Mutating a nanobody against a Ponticaulis thioesterase

The site on this Ponticaulis thioesterase posed a problem of mixed chemistry. Its helical part interleaved hydrophobic side chains with charged ones, and the adjoining strands added more nonpolar surface. A binder had to cover the greasy portions without stranding charges away from water.

Target sequence: MADNDILSFEMILTALREEAADCFTDPVLVTIDFSKIADVDPKGGEAKVQRLKSSRRVAFLKAELYQEDALIFSAKAVFKARAGLE

Starting nanobody (VHH) sequence: QVQLQESGGGLVQAGGSLRLSCAASGSTTSVSLMGWYRQAPGKQREFVAISFDGFEIVAGSVKGRFTISRDNAKNTVYLQMNSLEPEDTAVYYCNVVLNYRGYWGQGTQVTVSA

The two are predicted to dock like this:
């Protein structure tokens, strides 16, 4: 019925998109790598996002999903700004 | 309540292509995440691809061969599978997330013969 992986993907992607939107007006996802740490129900968990590197045009983000203070899922993603003139 | 209707599975020879479709109905709102998982006999269910808010992610094992796409007007997700290999043989499950709940289709069999 409920699937821990798919909900974890949504929670991580939501957090990453919100952080990318703080970096750029129109972020474009370039790459993403997910890592599953534990098979745990993520409902009620907390996603934390960290900027590993960023500039006006490119952001390297890391998202970590915690349940009860234990890391259960993570991702590293690269976003770029849409060129605006292209 | 959400209902998922999968189609497009079947038997294909190695090197061939298939396109899977999954339409979500029963809800008047767009679903947030749609994707595909697969399960081969005797194996655990495996992530294949997801589509989320314009972002498209595929598993590394199928990158370059499989493409996920989505038609939001129809609440339908597609999986284009090219250069199929016997190792791709599995039941492919459509899934969606709506209001923090996951919903699964009944699965469609994909069989790739040598």
């Amino acid at each position: 019925m409920a699937d821990n992986d798919i909900l974890s993907f949504e929670m991580i992607l939501t957090a990453l998109r919100e952080e990318a939107a703080d970096c750029f007006t129109d972020p474009v996802l370039v790459t993403i790598d997910f890592s599953k740490i534990a098979d745990v129900d993520p409902k009620g968990g907390e996603a934390k996002v960290q900027r590993l590197k960023s500039s006006r045009r490119v952001a390297f983000l890391k998202a970590e999903l915690y349940q009860e203070d234990a890391l259960i899922f993570s991702a590293k993603a690269v976003f770029k700004a849409r060129a605006g003139l292209e | 309540q959400v209902q998922l209707q999968e189609s497009g599975g079947g038997l294909v020879q190695a090197g061939g292509s298939l396109r899977l479709s999954c339409a979500a109905s029963g809800s008047t709102t767009s679903v947030s995440l749609m994707g595909w998982y697969r399960q081969a006999p005797g194996k655990q269910r495996e992530f294949v691809a997801i589509s989320f808010d314009g972002f498209e992610i595929v598993a590394g094992s199928v990158k370059g061969r499989f493409t996920i796409s989505r038609d939001n007007a129809k609440n339908t997700v597609y999986l284009q599978m090219n250069s199929l290999e016997p190792e791709d043989t599995a039941v492919y499950y459509c899934n969606v997330v709506l209001n923090y709940r996951g919903y699964w289709g009944q699965g469609t069999q994909v069989t790739v013969s040598a």

All structures and outcomes here were computed, and none was tested at the bench. Residues were numbered sequentially along each chain, not by an antibody scheme. Each trial was compared with the baseline, the best design up to that point.

Trial 1. The mutation was Asn95Phe, in the binder's CDR3. The starting design had no reliable placement on the target, so Asn95 had no assignable contacts. The variant was a far better predicted binder and became the baseline. Phe95 rested against the target's Ile6, and a nonpolar ring meeting a branched hydrocarbon side chain plausibly helped settle the nanobody on the helix.

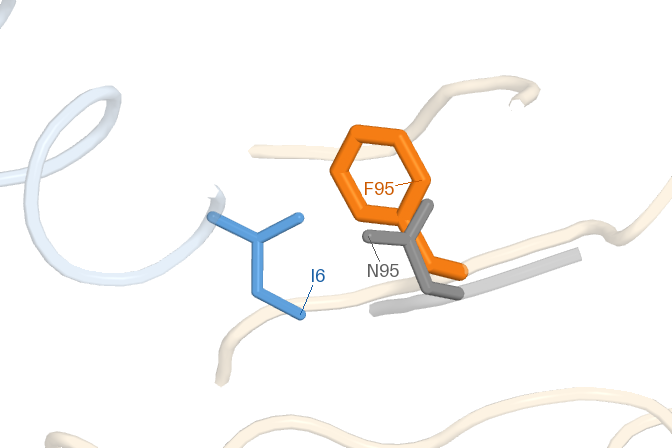
Asn95Phe beside target Ile6, with the old side chain gray, the new one orange and target residues blue. Throughout, dashed lines are the polar contacts of just the one model drawn; only those that persist from model to model count as bonds in the text.

Trial 2. Leu33Val in CDR1 was paired with Phe55Gly in CDR2. Leu33 had lain against target Phe9 and Glu10, and Phe55 against Arg17, Leu29 and Phe79. The pair was expected to reduce affinity greatly and was discarded. No dependable pose remained. Both mutations removed nonpolar bulk from the interface, a likely cause, although their shares could not be separated.

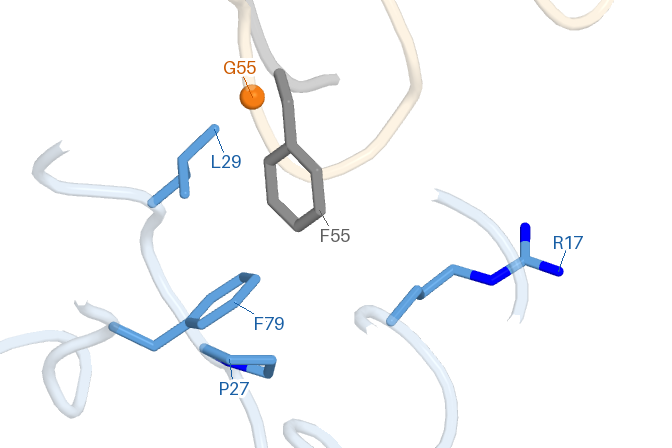
Phe55Gly overlaid on the baseline pose, with target Arg17, Pro27, Leu29 and Phe79.

Trial 3. Phe95Asn restored the original residue, and Val97Leu lengthened a CDR3 neighbor. Phe95 had touched target Ile6, while Val97 had touched Ile6, Leu7 and Glu10. By the score the result was inferior, and it was dropped. Both new residues kept those partners, so a pose was possible without Phe95. Elsewhere, binder Ser32 gained a hydrogen bond to Glu10, while binder Tyr37 lost its hydrogen bond to Asp5 and its contact with Phe9, suggesting a shifted fit on the helix.

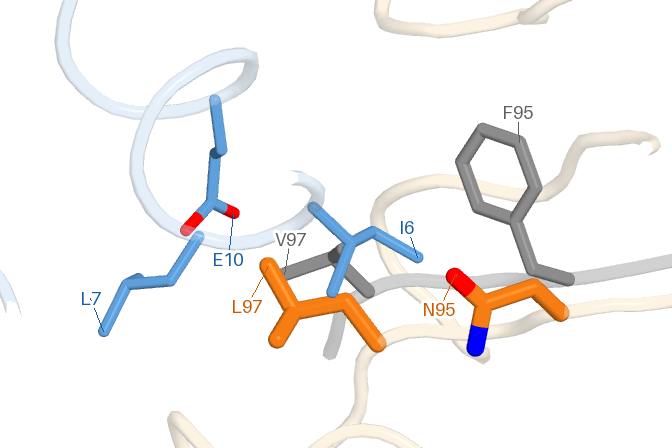
Phe95Asn and Val97Leu with target Ile6, Leu7 and Glu10.

Trial 4. Ser32Thr added a methyl group to a CDR1 residue that had only grazed target Glu10. Predicted affinity was essentially unchanged, and the baseline stayed. Thr32 made no lasting contact with the target, so the position probably contributed little in this design.

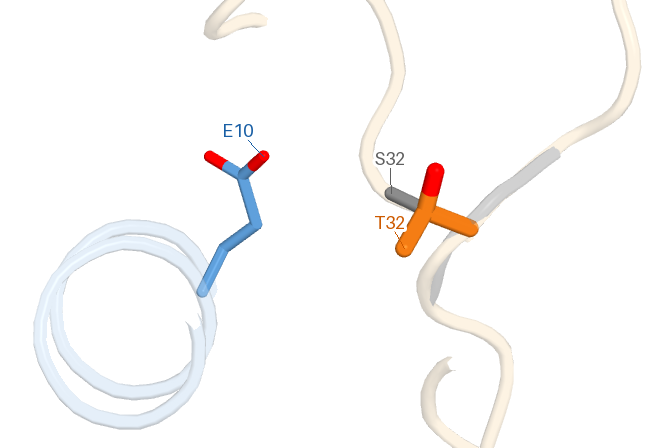
Ser32Thr near target Glu10.

Trial 5. Val97Leu was made alone, at the position covering target Ile6, Leu7 and Glu10. This gave a much poorer predicted binder, which was not kept. Leu97 met the same residues, while binder Phe52 gained Glu10 and lost Arg17. Leucine may have fitted the helix less well than the compact, β-branched valine, but the contacts did not explain so large a drop.

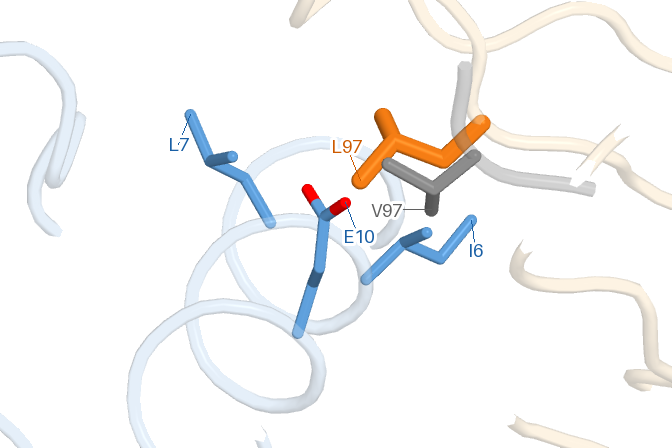
Val97Leu with target Ile6, Leu7 and Glu10.

Trial 6. Ser32Asn, Leu33Arg and Val97Leu were combined. Ser32 had brushed target Glu10, Leu33 had covered Phe9 and Glu10, and Val97 had met Ile6, Leu7 and Glu10. The combination was far inferior by the score and was set aside. It could not be placed on the target with confidence. A charged arginine beside Phe9 may have been costly, but Val97Leu had already done poorly alone.

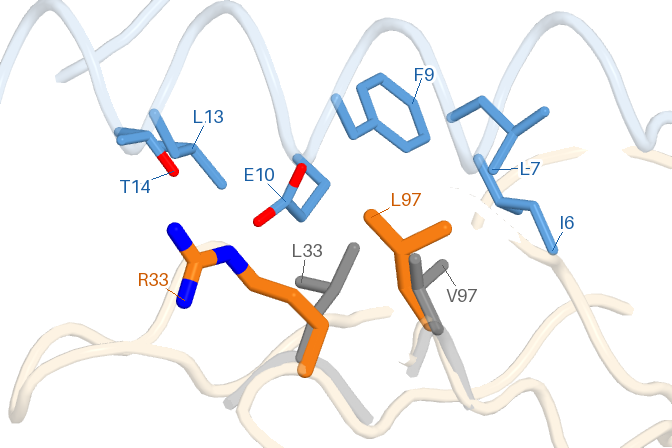
Leu33Arg and Val97Leu overlaid on the baseline pose, with target residues including Ile6, Leu7, Phe9 and Glu10.

Trial 7. Leu33Lys by itself replaced the binder leucine that lay against target Phe9 and Glu10. A large reduction in affinity was expected, and Leu33 was retained. The complex again lacked a trustworthy pose. Although lysine could in principle pair with glutamate, this position apparently needed nonpolar packing, which can involve the carbon stem of Glu10, more than an opposite charge.

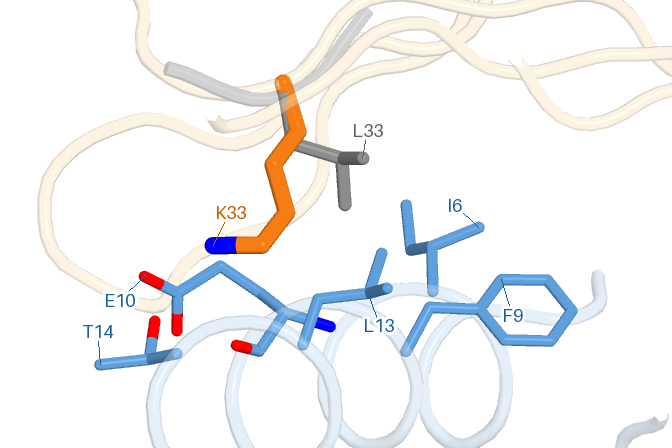
Leu33Lys overlaid on the baseline pose, with target Ile6, Phe9, Glu10, Leu13 and Thr14.

Trial 8. Ile50Leu in CDR2 came with Tyr100Lys in CDR3. Ile50 had touched target Phe9, and Tyr100 had skimmed Leu7 and Glu10. The pair was expected to enhance affinity, and both mutations entered the baseline. Leu50 reached Leu13 as well as Phe9, while Lys100 still only skimmed the same two residues. Binder Tyr37 lost its hydrogen bond to Asp5, and binder Ile57 lost Leu13. Leucine's different branching or a positive charge near Glu10 could have accounted for the gain, since neither was tested alone.

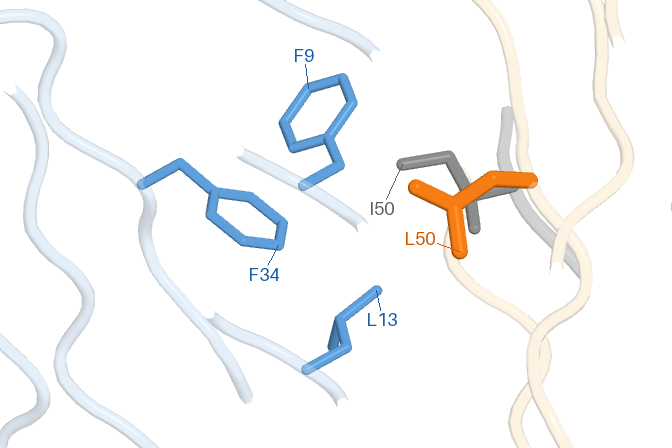
Ile50Leu with target Phe9, Leu13 and Phe34.

Trial 9. Phe55Ala and Ile57Leu both altered CDR2. Phe55 had contacted target Arg17, Leu29 and Phe79, and Ile57 had contacted Leu29, Ile32 and Phe34. The variant was a far poorer predicted binder and went no further. Ala55 kept only Leu29, and Leu57 just reached Phe34. Binder Phe52 also lost Thr14, and Val97 lost Leu7. Uncovering much of the hydrophobic strand surface was the probable cause.

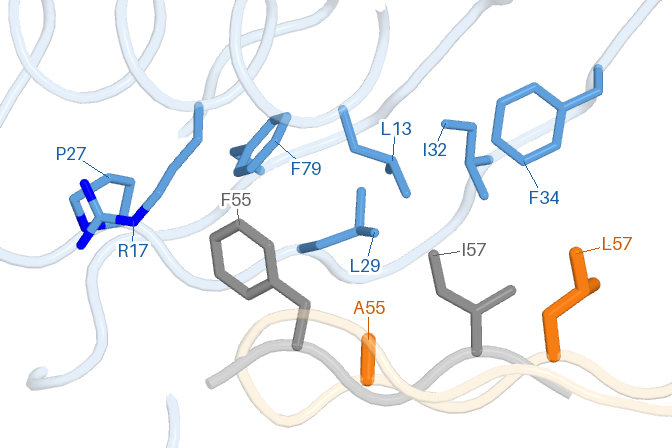
Phe55Ala and Ile57Leu with target residues including Arg17, Leu29, Ile32, Phe34 and Phe79.

Trial 10. Phe95Lys and Arg101Tyr were introduced in CDR3, where Phe95 had rested on target Ile6 and Arg101 had glanced off Leu7. The score rated this design far inferior, leaving the baseline as it was. No credible pose emerged. A charge pressed against Ile6 was a plausible cause, though the tyrosine could have contributed.

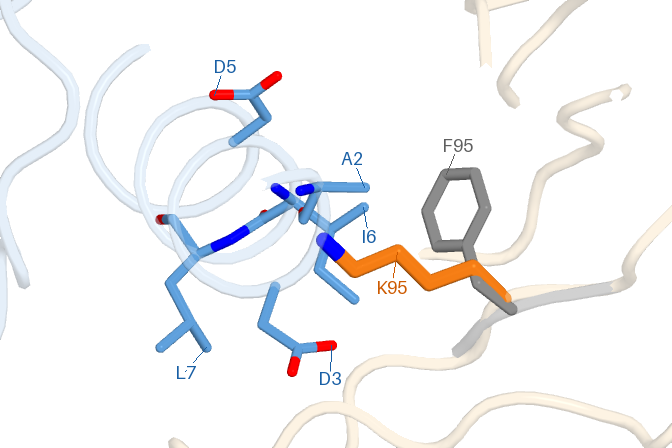
Phe95Lys overlaid on the baseline pose, with target Ala2, Asp3, Asp5, Ile6 and Leu7.

Trial 11. Leu33Tyr was joined by Phe55Glu. Leu33 had sat against target Phe9 and Glu10, and Phe55 against Arg17, Leu29 and Phe79. Together they were expected to reduce affinity sharply, and neither was kept. The nanobody had no well-defined position on the target. Tyrosine may have crowded the helix, and glutamate, despite the nearby Arg17, was probably a poor partner for Leu29 and Phe79.

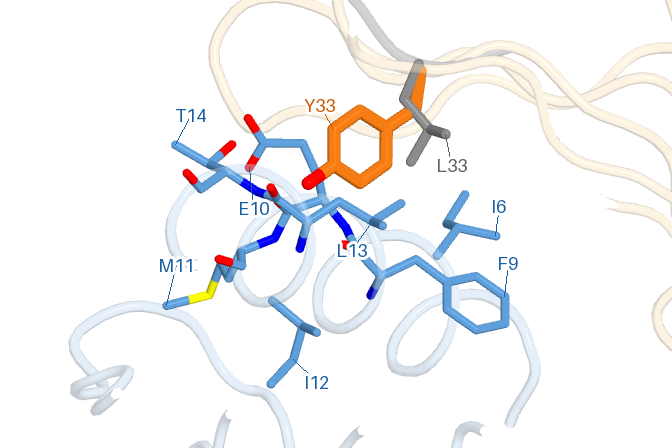
Leu33Tyr overlaid on the baseline pose, with target residues including Phe9, Glu10, Leu13 and Thr14.

Trial 12. Phe95Tyr and Val96Ile each slightly enlarged a CDR3 side chain. Phe95 had packed against target Ile6, which Val96 had touched only lightly. A much poorer predicted binder resulted and was discarded. Tyr95 still met Ile6, while Ile96 had no persistent target contact. A buried hydroxyl or a disturbed loop might have been responsible, but the contacts offered little explanation.

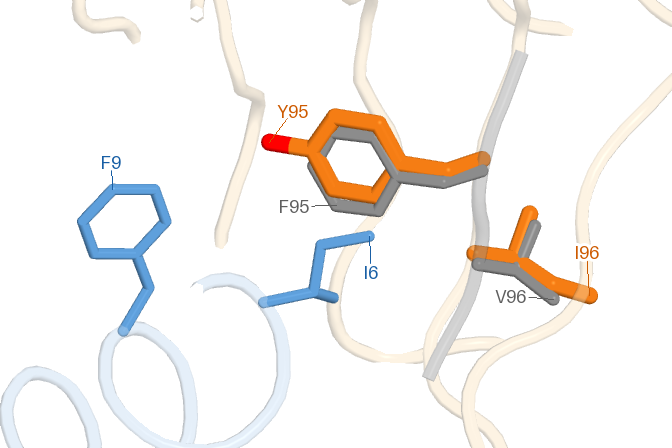
Phe95Tyr and Val96Ile with target Ile6 and Phe9.

Trial 13. Val97Leu was tried on the baseline that now carried Leu50 and Lys100. Val97 had still been touching target Ile6, Leu7 and Glu10. The variant was far inferior by the score, so valine stayed. Leu97 kept those partners. Binder Tyr37 regained its hydrogen bond to Asp5 but lost Ile6, and binder Ile57 regained Leu13. The same result on two backgrounds suggested a real shape preference at position 97.

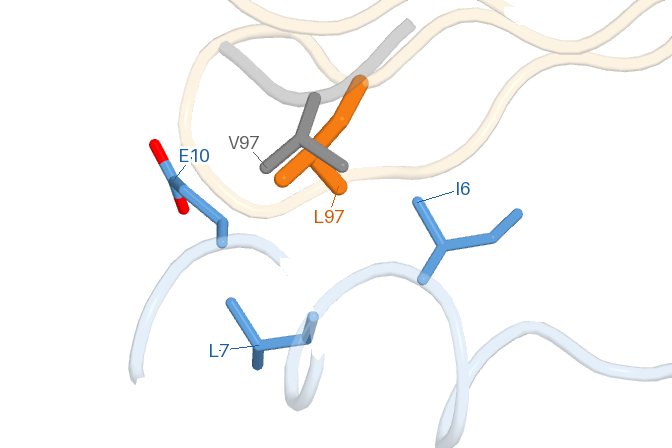
Val97Leu with target Ile6, Leu7 and Glu10.

Trial 14. Gly102Lys and Tyr103Asp placed charges at the end of CDR3. Gly102 had made faint contact with target Ile6 and Leu7, and Tyr103 with Ile6. The mutations were expected to reduce affinity and were not carried forward. Lys102 packed against Asp3, Ile6 and Leu7, but Asp103 had no stable contact, and binder Val97 lost Leu7. The new packing perhaps failed to offset the lost ring or the charges near a hydrophobic patch.

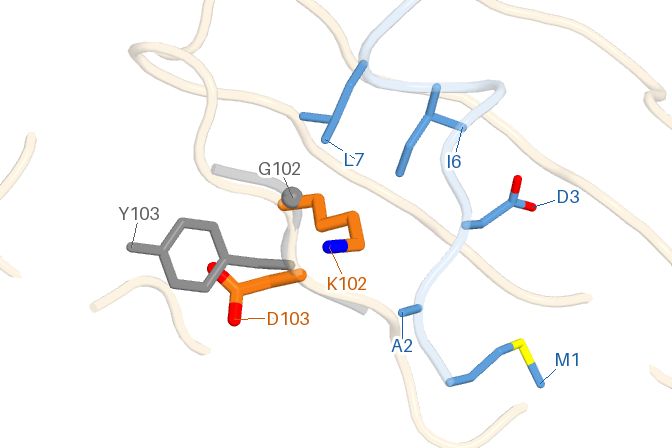
Gly102Lys and Tyr103Asp with target residues including Asp3, Ile6 and Leu7.

Trial 15. Ile57Phe was combined with Tyr103Phe. Ile57 had covered target Leu29, Ile32 and Phe34, whereas Tyr103 had only brushed Ile6. This was a poorer predicted binder, and the baseline held. Phe57 kept Ile32 and Phe34 but lost Leu29, binder Leu50 gained Phe34, and Phe103 remained marginal. A flat ring may have suited the strands less well than isoleucine, though the missing hydroxyl at position 103 could also have mattered.

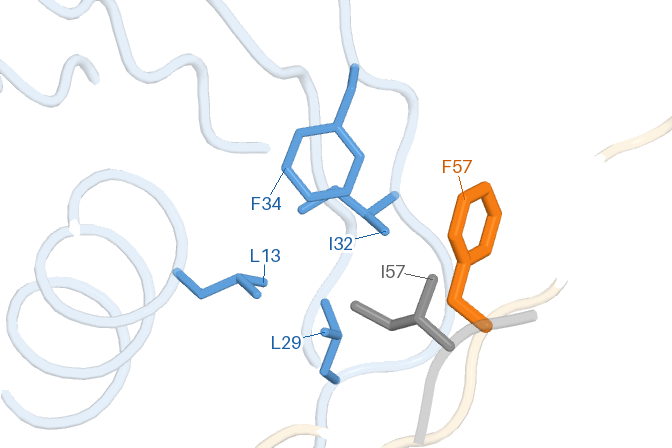
Ile57Phe with target Leu13, Leu29, Ile32 and Phe34.

Trial 16. Phe55Tyr, Arg101Glu and Gly102Val were made together. Phe55 had contacted target Arg17, Leu29 and Phe79, Arg101 had grazed Leu7, and Gly102 had grazed Ile6 and Leu7. The variant was superior by the score and became the baseline. Tyr55 kept the ring's partners, added Val28 and hydrogen-bonded to the backbone of Pro27. Glu101 formed a salt bridge with target Lys43, and Val102 packed against Asp3, Ile6 and Leu7. Binder Ser32 gained a hydrogen bond to Glu10 and Ile57 traded Phe34 for Leu13, while Leu33 and Tyr37 lost Phe9. Any of the three mutations could have helped, by adding a polar pairing or covering more of the helix.

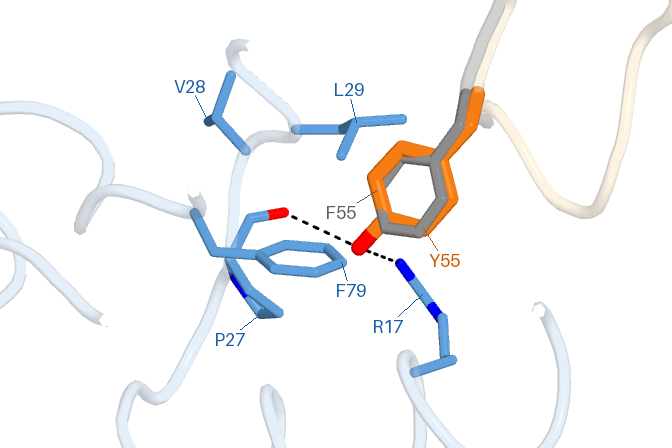
Phe55Tyr with target Arg17, Pro27, Val28, Leu29 and Phe79.

The best design overall came from trial 16 and carried Ile50Leu, Phe55Tyr, Asn95Phe, Tyr100Lys, Arg101Glu and Gly102Val. It was a far better predicted binder than the starting nanobody, with a confidently modelled interface.

Final sequence: QVQLQESGGGLVQAGGSLRLSCAASGSTTSVSLMGWYRQAPGKQREFVALSFDGYEIVAGSVKGRFTISRDNAKNTVYLQMNSLEPEDTAVYYCFVVLNKEVYWGQGTQVTVSA

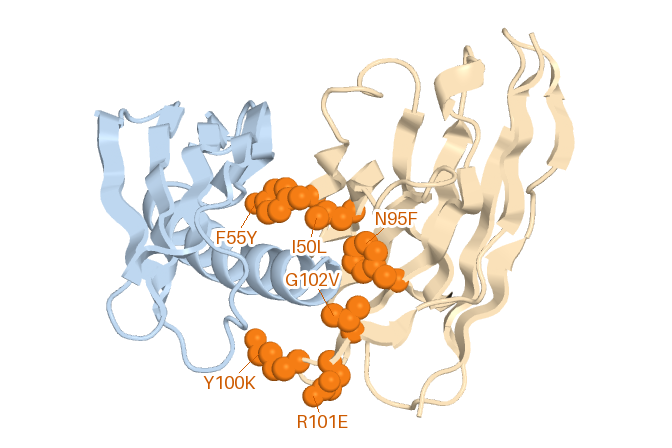
The final complex, with the target pale blue, the binder pale orange and the side chains that differ from the start as orange spheres.

The predictions favored nonpolar side chains of the appropriate shape along the target's helix. Binder Phe95 and Val102, with framework Tyr37 and Trp104, surrounded target Ile6. Binder Phe47, Leu50 and Phe52 covered the stretch formed by Phe9, Leu13 and Thr14, while Leu33 and the compact Val97 lay against Glu10. On the strands, the predictions favored an aromatic ring at binder position 55, over target Leu29 and Phe79, and isoleucine at 57, against Leu29 and Ile32.

Polar partners complemented this packing in the final model. Binder Asp53, Lys100 and Glu101 formed salt bridges with target Arg17, Glu10 and Lys43, respectively. Binder Ser32, Tyr55 and Trp104 hydrogen-bonded to Glu10, the Pro27 backbone and Asp3.

The clearest things to avoid, by these predictions, were leucine at binder position 97 and lysine at 33. With less certainty, because the mutations came in combinations, the predictions also disfavored other replacements of Leu33, small or acidic residues at 55, leucine or phenylalanine at 57, and lysine or tyrosine at 95.